Student: The target is a Rieske (2Fe-2S) protein from Sphingomonadales: MIKDAETVKIAVAPLTDIPENGTRTFALHGKSVLVARTPAGVFAIENRCSHALQALEGGKLKGFHIFCPAHGVRFDMRDGSAMGRLTKLPINVWDVEIIDGVIHIGIDVE

The starting minibinder is: GRKEFERRVEEAAREIADMIESGKLKYGNEMVDILIELSPDEYDEAKDRLIDRFPEWFGLPPYLQ

Structure prediction before any mutation:
């Protein structure tokens, strides 16, 4: 009967609040979540580089990748994987669904 | 092909290396702006070569051969 962890879909903001080819950060259940809006899709990722204590906000976007502004680690926003040799630690990513023009993020709650 | 891959990577890494050595490059966004014109594989390879040469610039322990 009792589930360990639950994923809750949270209505966050209209898609139009996110600049095209840009990002916006939201505080959701104690997490800093960066939402990226790109021609390749809309992604929700952890707003912190796994290599250093650096926000990913302000990082450059290309395709489905974001580049950390501190040391240039390239992250795949689809699964959070880090590319190259600087770090092997992924970042968290969350499911995104657009319902009636509104961004919903599936986020784990305790 | 592979020779063109190597040429593009080396040229880009050389440019960044010169900027690091001269003290003109402070943070990763400026490096990314220059390297992002490369393909993803070329970007990673160029950056990995720079990490080998300048580990401290990337927040790693000093490079020891």
């Amino acid at each position: 009967m009792i589930k360990d962890a639950e994923t809750v879909k949270i209505a966050v903001a209209p898609l139009t609040d996110i600049p095209e080819n840009g990002t916006r950060t939201f505080a959701l259940h104690g997490k800093s979540v960066l939402v990226a809006r790109t021609p390749a899709g809309v992604f929700a990722i952890e707003n912190r580089c796994s290599h250093a204590l650096q926000a990913l906000e302000g990082g450059k976007l290309k395709g489905f990748h974001i580049f950390c502004p501190a040391h240039g680690v390239r992250f795949d926003m689809r699964d959070g994987s880090a590319m190259g040799r600087l770090t092997k630690l992924p970042i968290n990513v969350w499911d995104v669904e657009i319902i009636d023009g509104v961004i919903h993020i599936g986020i784990d709650v305790e | 092909g592979r020779k063109e891959f190597e040429r593009r990577v080396e040229e880009a890494a050389r440019e960044i290396a010169d900027m690091i050595e001269s003290g003109k490059l402070k943070y990763g966004n400026e490096m990314v702006d220059i390297l992002i014109e490369l393909s993803p594989d070329e970007y990673d390879e160029a950056k990995d070569r720079l990490i080998d040469r300048f580990p401290e610039w990337f927040g790693l322990p000093p490079y020891l051969q």

How does it sit?

Tutor: All structures and binding effects here are computed, not measured. The binder lays its second and third helices against the target's strands and loops. Binder G28 and N29 hydrogen-bond to the backbone around target P69, while V32, I36 and Y43 cover target F67. The binder's acids meet the target's bases: D33 pairs with K60, D44 with R74, and D48 and D52 with R85. Binder I51, F58 and L60 gather around target L86.

Student: Should E10S go into the affinity-maturation round?

Tutor: It's optional; predicted binding seems unaffected. Position 10, in the first helix, makes no lasting contact with the target as either glutamate or serine. The starting design remains the running best.

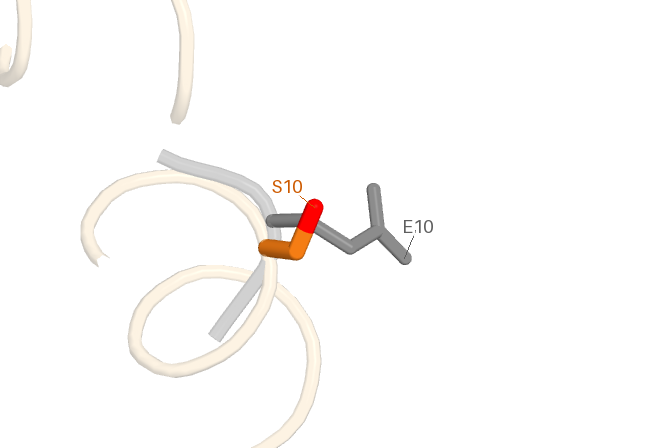
E10S has no target residue near enough to draw; in the close-ups, old side chains are gray, new ones orange and target residues blue. Throughout, dashed lines are the polar contacts of just the one model drawn; the text follows the consensus of the predictions, so the two can differ.

Student: Might the D33I variant be expected to bind more poorly?

Tutor: No; predicted binding is similar, so D33 stays. In the second helix, the salt bridge to target K60 gives way to isoleucine resting against that lysine. Lysine has a long hydrocarbon stem, so nonpolar contact may make up for the lost charge pair.

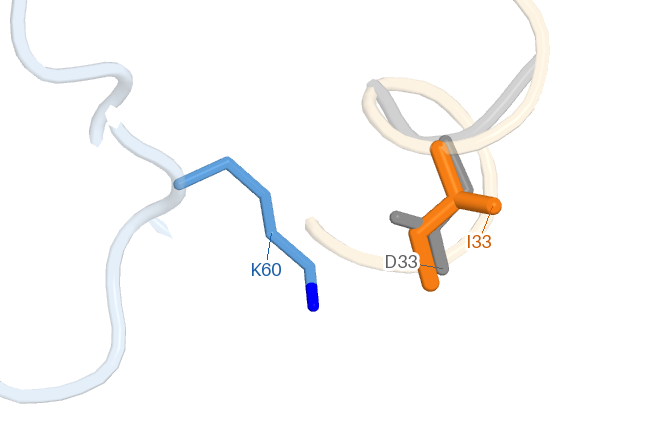
D33I beside target K60.

Student: Is I51G expected to increase affinity?

Tutor: Yes, an increase is expected, and this becomes the running best. The third helix loses its isoleucine contact with target L86, which glycine only grazes. Binder L60 also leaves L86, and Y43 leaves target R74. However, binder K47 now lies against target V73 and L86, and E45 pairs with target R85. Glycine usually costs a helix stability, so any benefit probably comes from letting these neighbors settle differently.

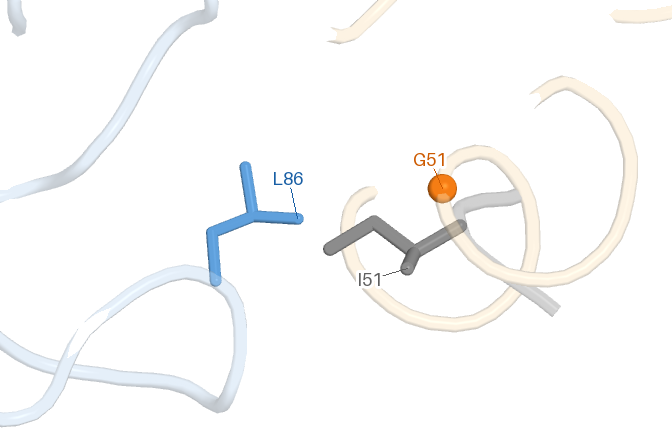
I51G beside target L86.

Student: How does binding shift, if at all, with W57E?

Tutor: It shifts sharply downward in the prediction, with no reliable bound arrangement, so W57 stays. This loop tryptophan only brushes target H71. Swapping a large aromatic ring for a charge might unsettle the loop in this design, but the contacts don't explain such a drop.

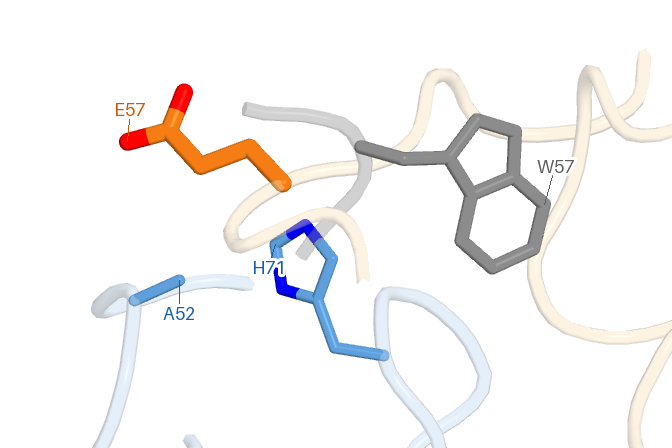
W57E overlaid on the earlier pose, near target A52 and H71.

Student: Is K3R with G51I and D52S better, worse or the same as the running best?

Tutor: Worse, as predicted, so none is kept. Position 3, in the first helix, stays clear of the target. Isoleucine 51 contacts target R85 and L86, but binder K47 loses target V73 and L86, and E45 loses its salt bridge. Serine 52 offers target R85 only a hydrogen bond where aspartate offered a charge pair. That could be costly, though the changes can't be separated here.

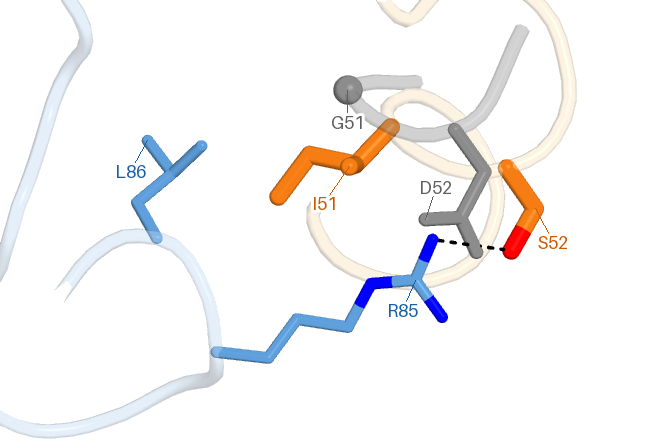
G51I and D52S beside target R85 and L86.

Student: What is the expected affinity change for M31Q, V32T and E45D together?

Tutor: A large predicted decrease, with no trustworthy placement, and we drop them. In the second helix, M31 skims target H71 and G72, while V32 sits on target K60 and F67. Threonine would bring a hydroxyl to that nonpolar contact, and a shorter acid at 45 might not reach target R85. Any of these could contribute.

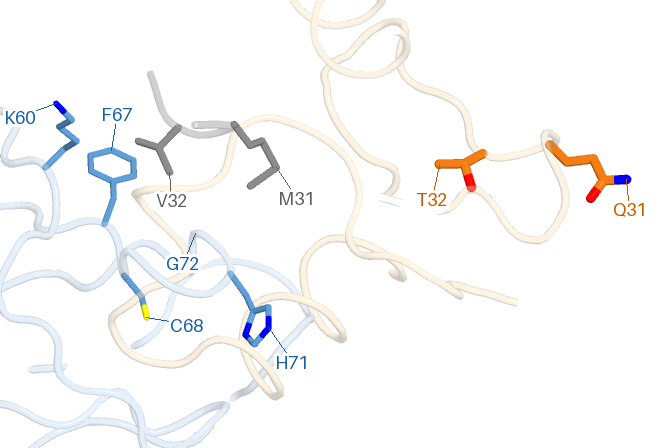
V32T and M31Q overlaid on the earlier pose, with target K60, F67, H71 and G72.

Student: Should D52E go into the maturation round?

Tutor: No; it seems to undermine predicted binding severely. Glutamate keeps the third helix's salt bridge to target R85, and binder N29 gains contact with target K60, but binder F58 comes off target L86. The extra methylene may disturb the local fit, so matching the charge is apparently not enough.

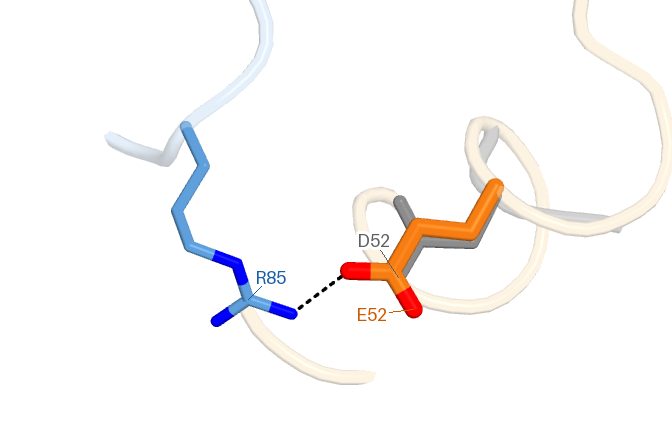
D52E beside target R85.

Student: Might I36M, Y43L and F58I together bind more poorly?

Tutor: Yes, far poorer binding is expected, and no convincing complex emerges, so they are discarded. Binder I36 and Y43 cover target F67 from neighboring helices, and the tyrosine also hydrogen-bonds to the backbone of target G72. In the loop, F58 lies against target H71 and L86. The replacements stay hydrophobic but remove both rings and the hydroxyl, which suggests shape matters without singling out a position.

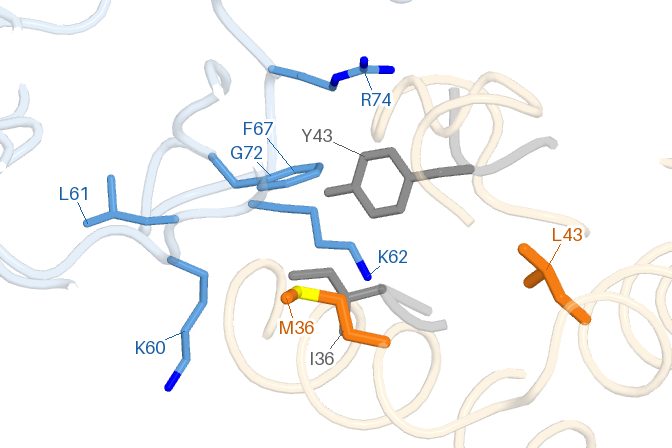
I36M and Y43L with target K60, K62, F67, G72 and R74.

Student: Are P40V, K47R and D48S together expected to increase affinity?

Tutor: No; a large decrease is expected, with no dependable pose, and the running best stands. All lie in the third helix. P40 is at the fringe of target R74, K47 rests on target G72, V73 and L86, and D48 holds target R85 by both backbone and side chain. Serine can't supply that salt bridge, and arginine may crowd position 47, but the blame can't be assigned.

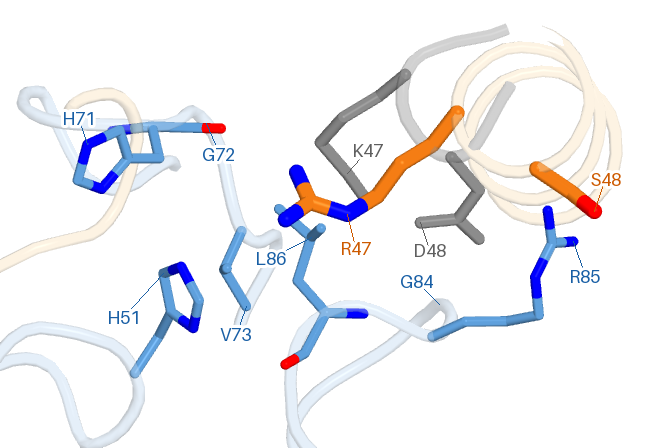
K47R and D48S overlaid on the earlier pose, with target G72, V73, R85 and L86.

Student: How does binding shift with G28M, N29V and D33W?

Tutor: Steeply downward in the prediction, leaving the placement uncertain, so none is kept. Binder G28 hydrogen-bonds backbone to backbone with target P69 and A70, leaving little apparent room for methionine. Valine lacks the amide that lets N29 reach the backbone of target G58. Tryptophan removes the salt bridge to target K60, though isoleucine does that without predicted harm, so bulk is the likelier concern there.

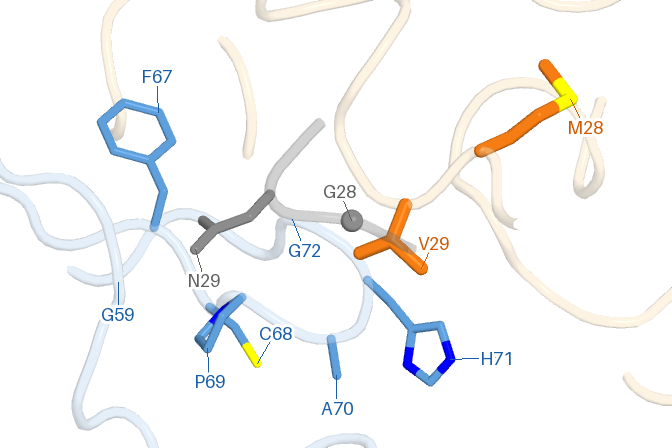
N29V and G28M overlaid on the earlier pose, with target G59, F67, P69 and A70.

Student: Is K47M better, worse or the same?

Tutor: Worse, by prediction, so lysine stays. Methionine has similar reach without the charge, and it keeps contact with target L86 but loses G72 and V73. Binder D44 and E45 also lose their salt bridges to target R74 and R85. Those losses may outweigh new contacts, such as binder M31 on target H71.

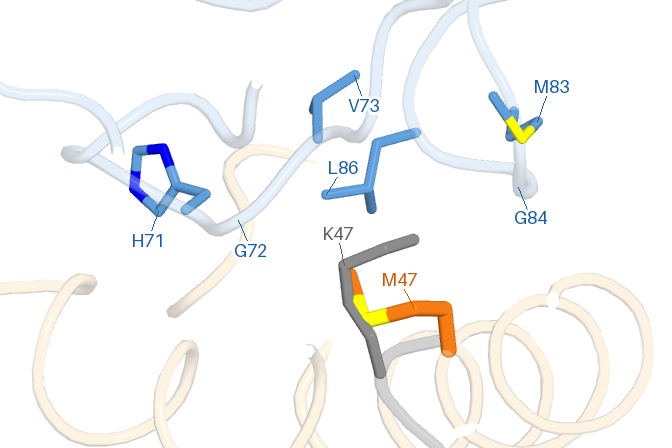
K47M with target G72, V73 and L86.

Student: What affinity change is expected for P40G?

Tutor: A predicted decrease, so proline stays. P40 hardly meets target R74, and glycine makes no lasting contact, yet the binder shifts. Its Y27 and M31 reach target H71, while G28 and I36 lose hydrogen bonds to target P69 and K62. The rigid proline may help position the start of the third helix.

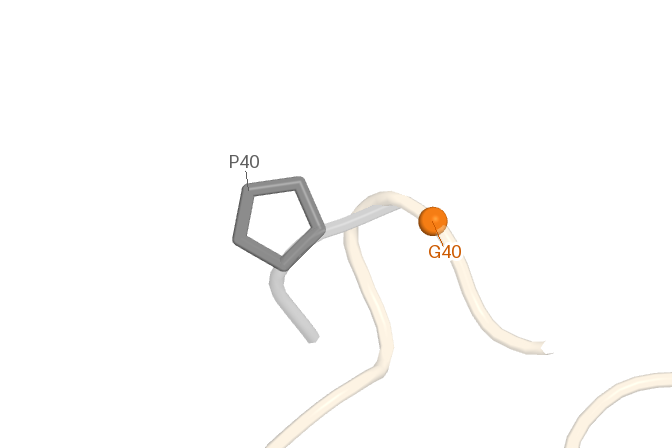
P40G with the old binder overlaid on the new pose and no target residue near enough to draw.

Student: Should Y27L go into the maturation round?

Tutor: No; predicted binding falls heavily, and the binder finds no settled position. This loop tyrosine only grazes target P69 and A70, so its contacts don't account for the result.

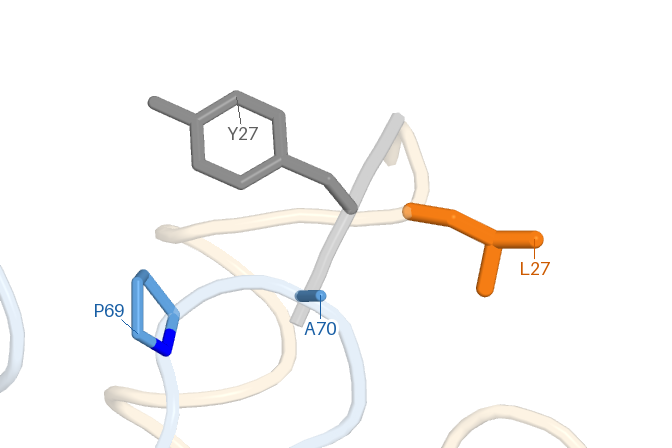
Y27L overlaid on the earlier pose, near target P69 and A70.

Student: Might Y27V, E37D and K47M together bind more poorly?

Tutor: No; the variant is predicted to bind better and becomes the running best. Valine 27 settles against target H71, aspartate 37 stays at the edge of target K62 as glutamate did, and methionine 47 rests on target G72 instead of spanning G72, V73 and L86. Binder N29 gains target K60, while G28's backbone hydrogen bonds and E45's salt bridge disappear. Since K47M alone is unfavorable, its companions seem to matter. The compact valine may suit this loop, but it isn't tested separately.

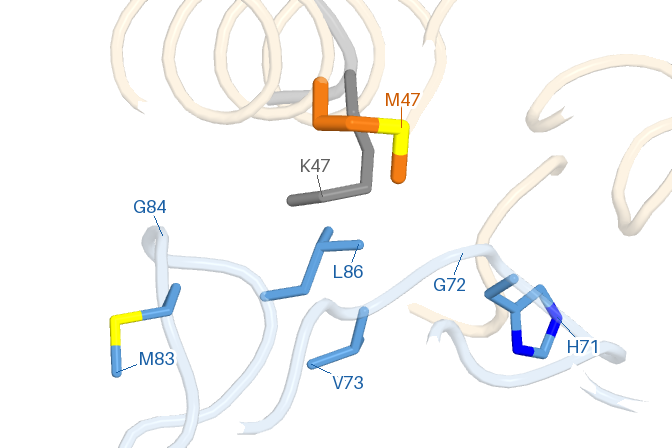
K47M with target H71, G72, V73 and L86.

Student: Are G28W, N29D and D48E together expected to increase affinity?

Tutor: No; a large decrease is expected, and they are dropped. Tryptophan 28 contacts target A70 and H71, but the binder shifts and its V27 loses H71. Aspartate 29 gives up the hydrogen bond to target G58, plausibly because it cannot donate one as asparagine does. Glutamate 48 still pairs with target R85, while binder D44 loses target R74. The tryptophan's new contacts seem to accompany a poorer overall fit.

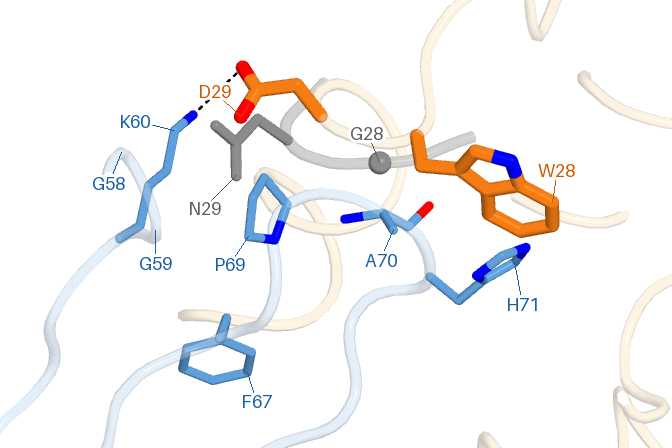
N29D and G28W with target G58, K60, P69, A70 and H71.

Student: How does binding shift with N29Q?

Tutor: It hardly shifts in the prediction, so N29 stays. At the start of the second helix, glutamine loses target G58 and K60 but stays on P69 and makes a backbone hydrogen bond to it. Binder L38 also gains a hydrogen bond to target K62. These trades may roughly cancel.

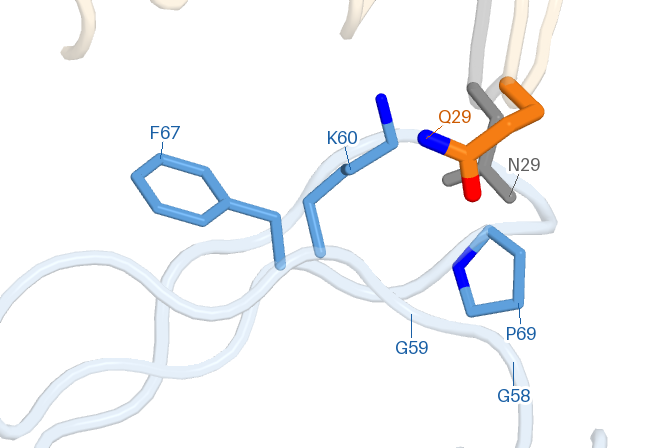
N29Q with target G58, K60 and P69.

Student: Is K3R with G51I and W57E better, worse or the same?

Tutor: Better, as predicted, and it becomes the running best. Arginine 3 stays away from the target, and glutamate 57 only brushes target H71, as tryptophan did. Isoleucine 51 restores nonpolar contact with target L86 and meets R85. Binder L38 gains a hydrogen bond to target K62, while D48 loses some packing but keeps its salt bridge. W57E alone, and K3R with G51I and D52S, fare poorly in an earlier background, so these effects appear to depend on the surrounding sequence.

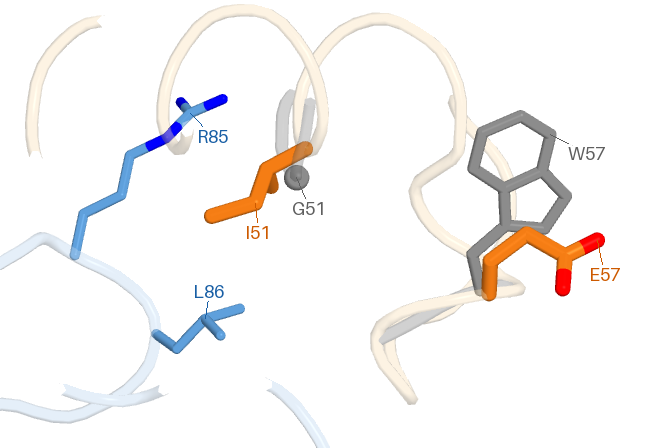
G51I and W57E, with target R85 and L86.

Student: Which design is best overall?

Tutor: This one, predicted to bind far better than the start: GRREFERRVEEAAREIADMIESGKLKVGNEMVDILIDLSPDEYDEAMDRLIDRFPEEFGLPPYLQ

It carries K3R, Y27V, E37D, K47M and W57E, with position 51 back to isoleucine, and its modelled interface is confident.

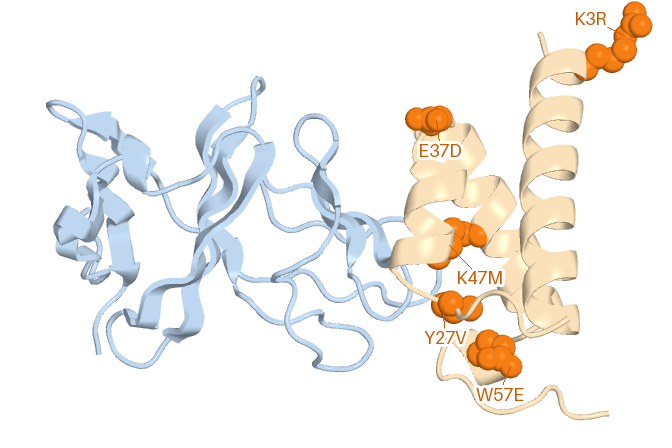
The final complex, with the target pale blue, the binder pale orange and side chains that differ from the start as orange spheres.

Student: What does this target want from a binder?

Tutor: The predictions favor nonpolar cover for target F67 from binder V32, I36 and Y43, and for target L86 from I51, F58 and L60. They favor acids at binder 44, 48 and 52 facing target R74 and R85, with aspartate preferred over glutamate at 52. Opposite target K60, position 33 accepts aspartate or isoleucine, and near target P69, position 29 accepts either amide side chain. Keep P40, and treat V27, M47, I51 and E57 as choices that suit this particular combination.

Avoid leucine at 27. Be wary of bulk at 28, polarity at 32, and losing the rings at 43 and 58 or the charges facing R85, though those warnings come from grouped changes.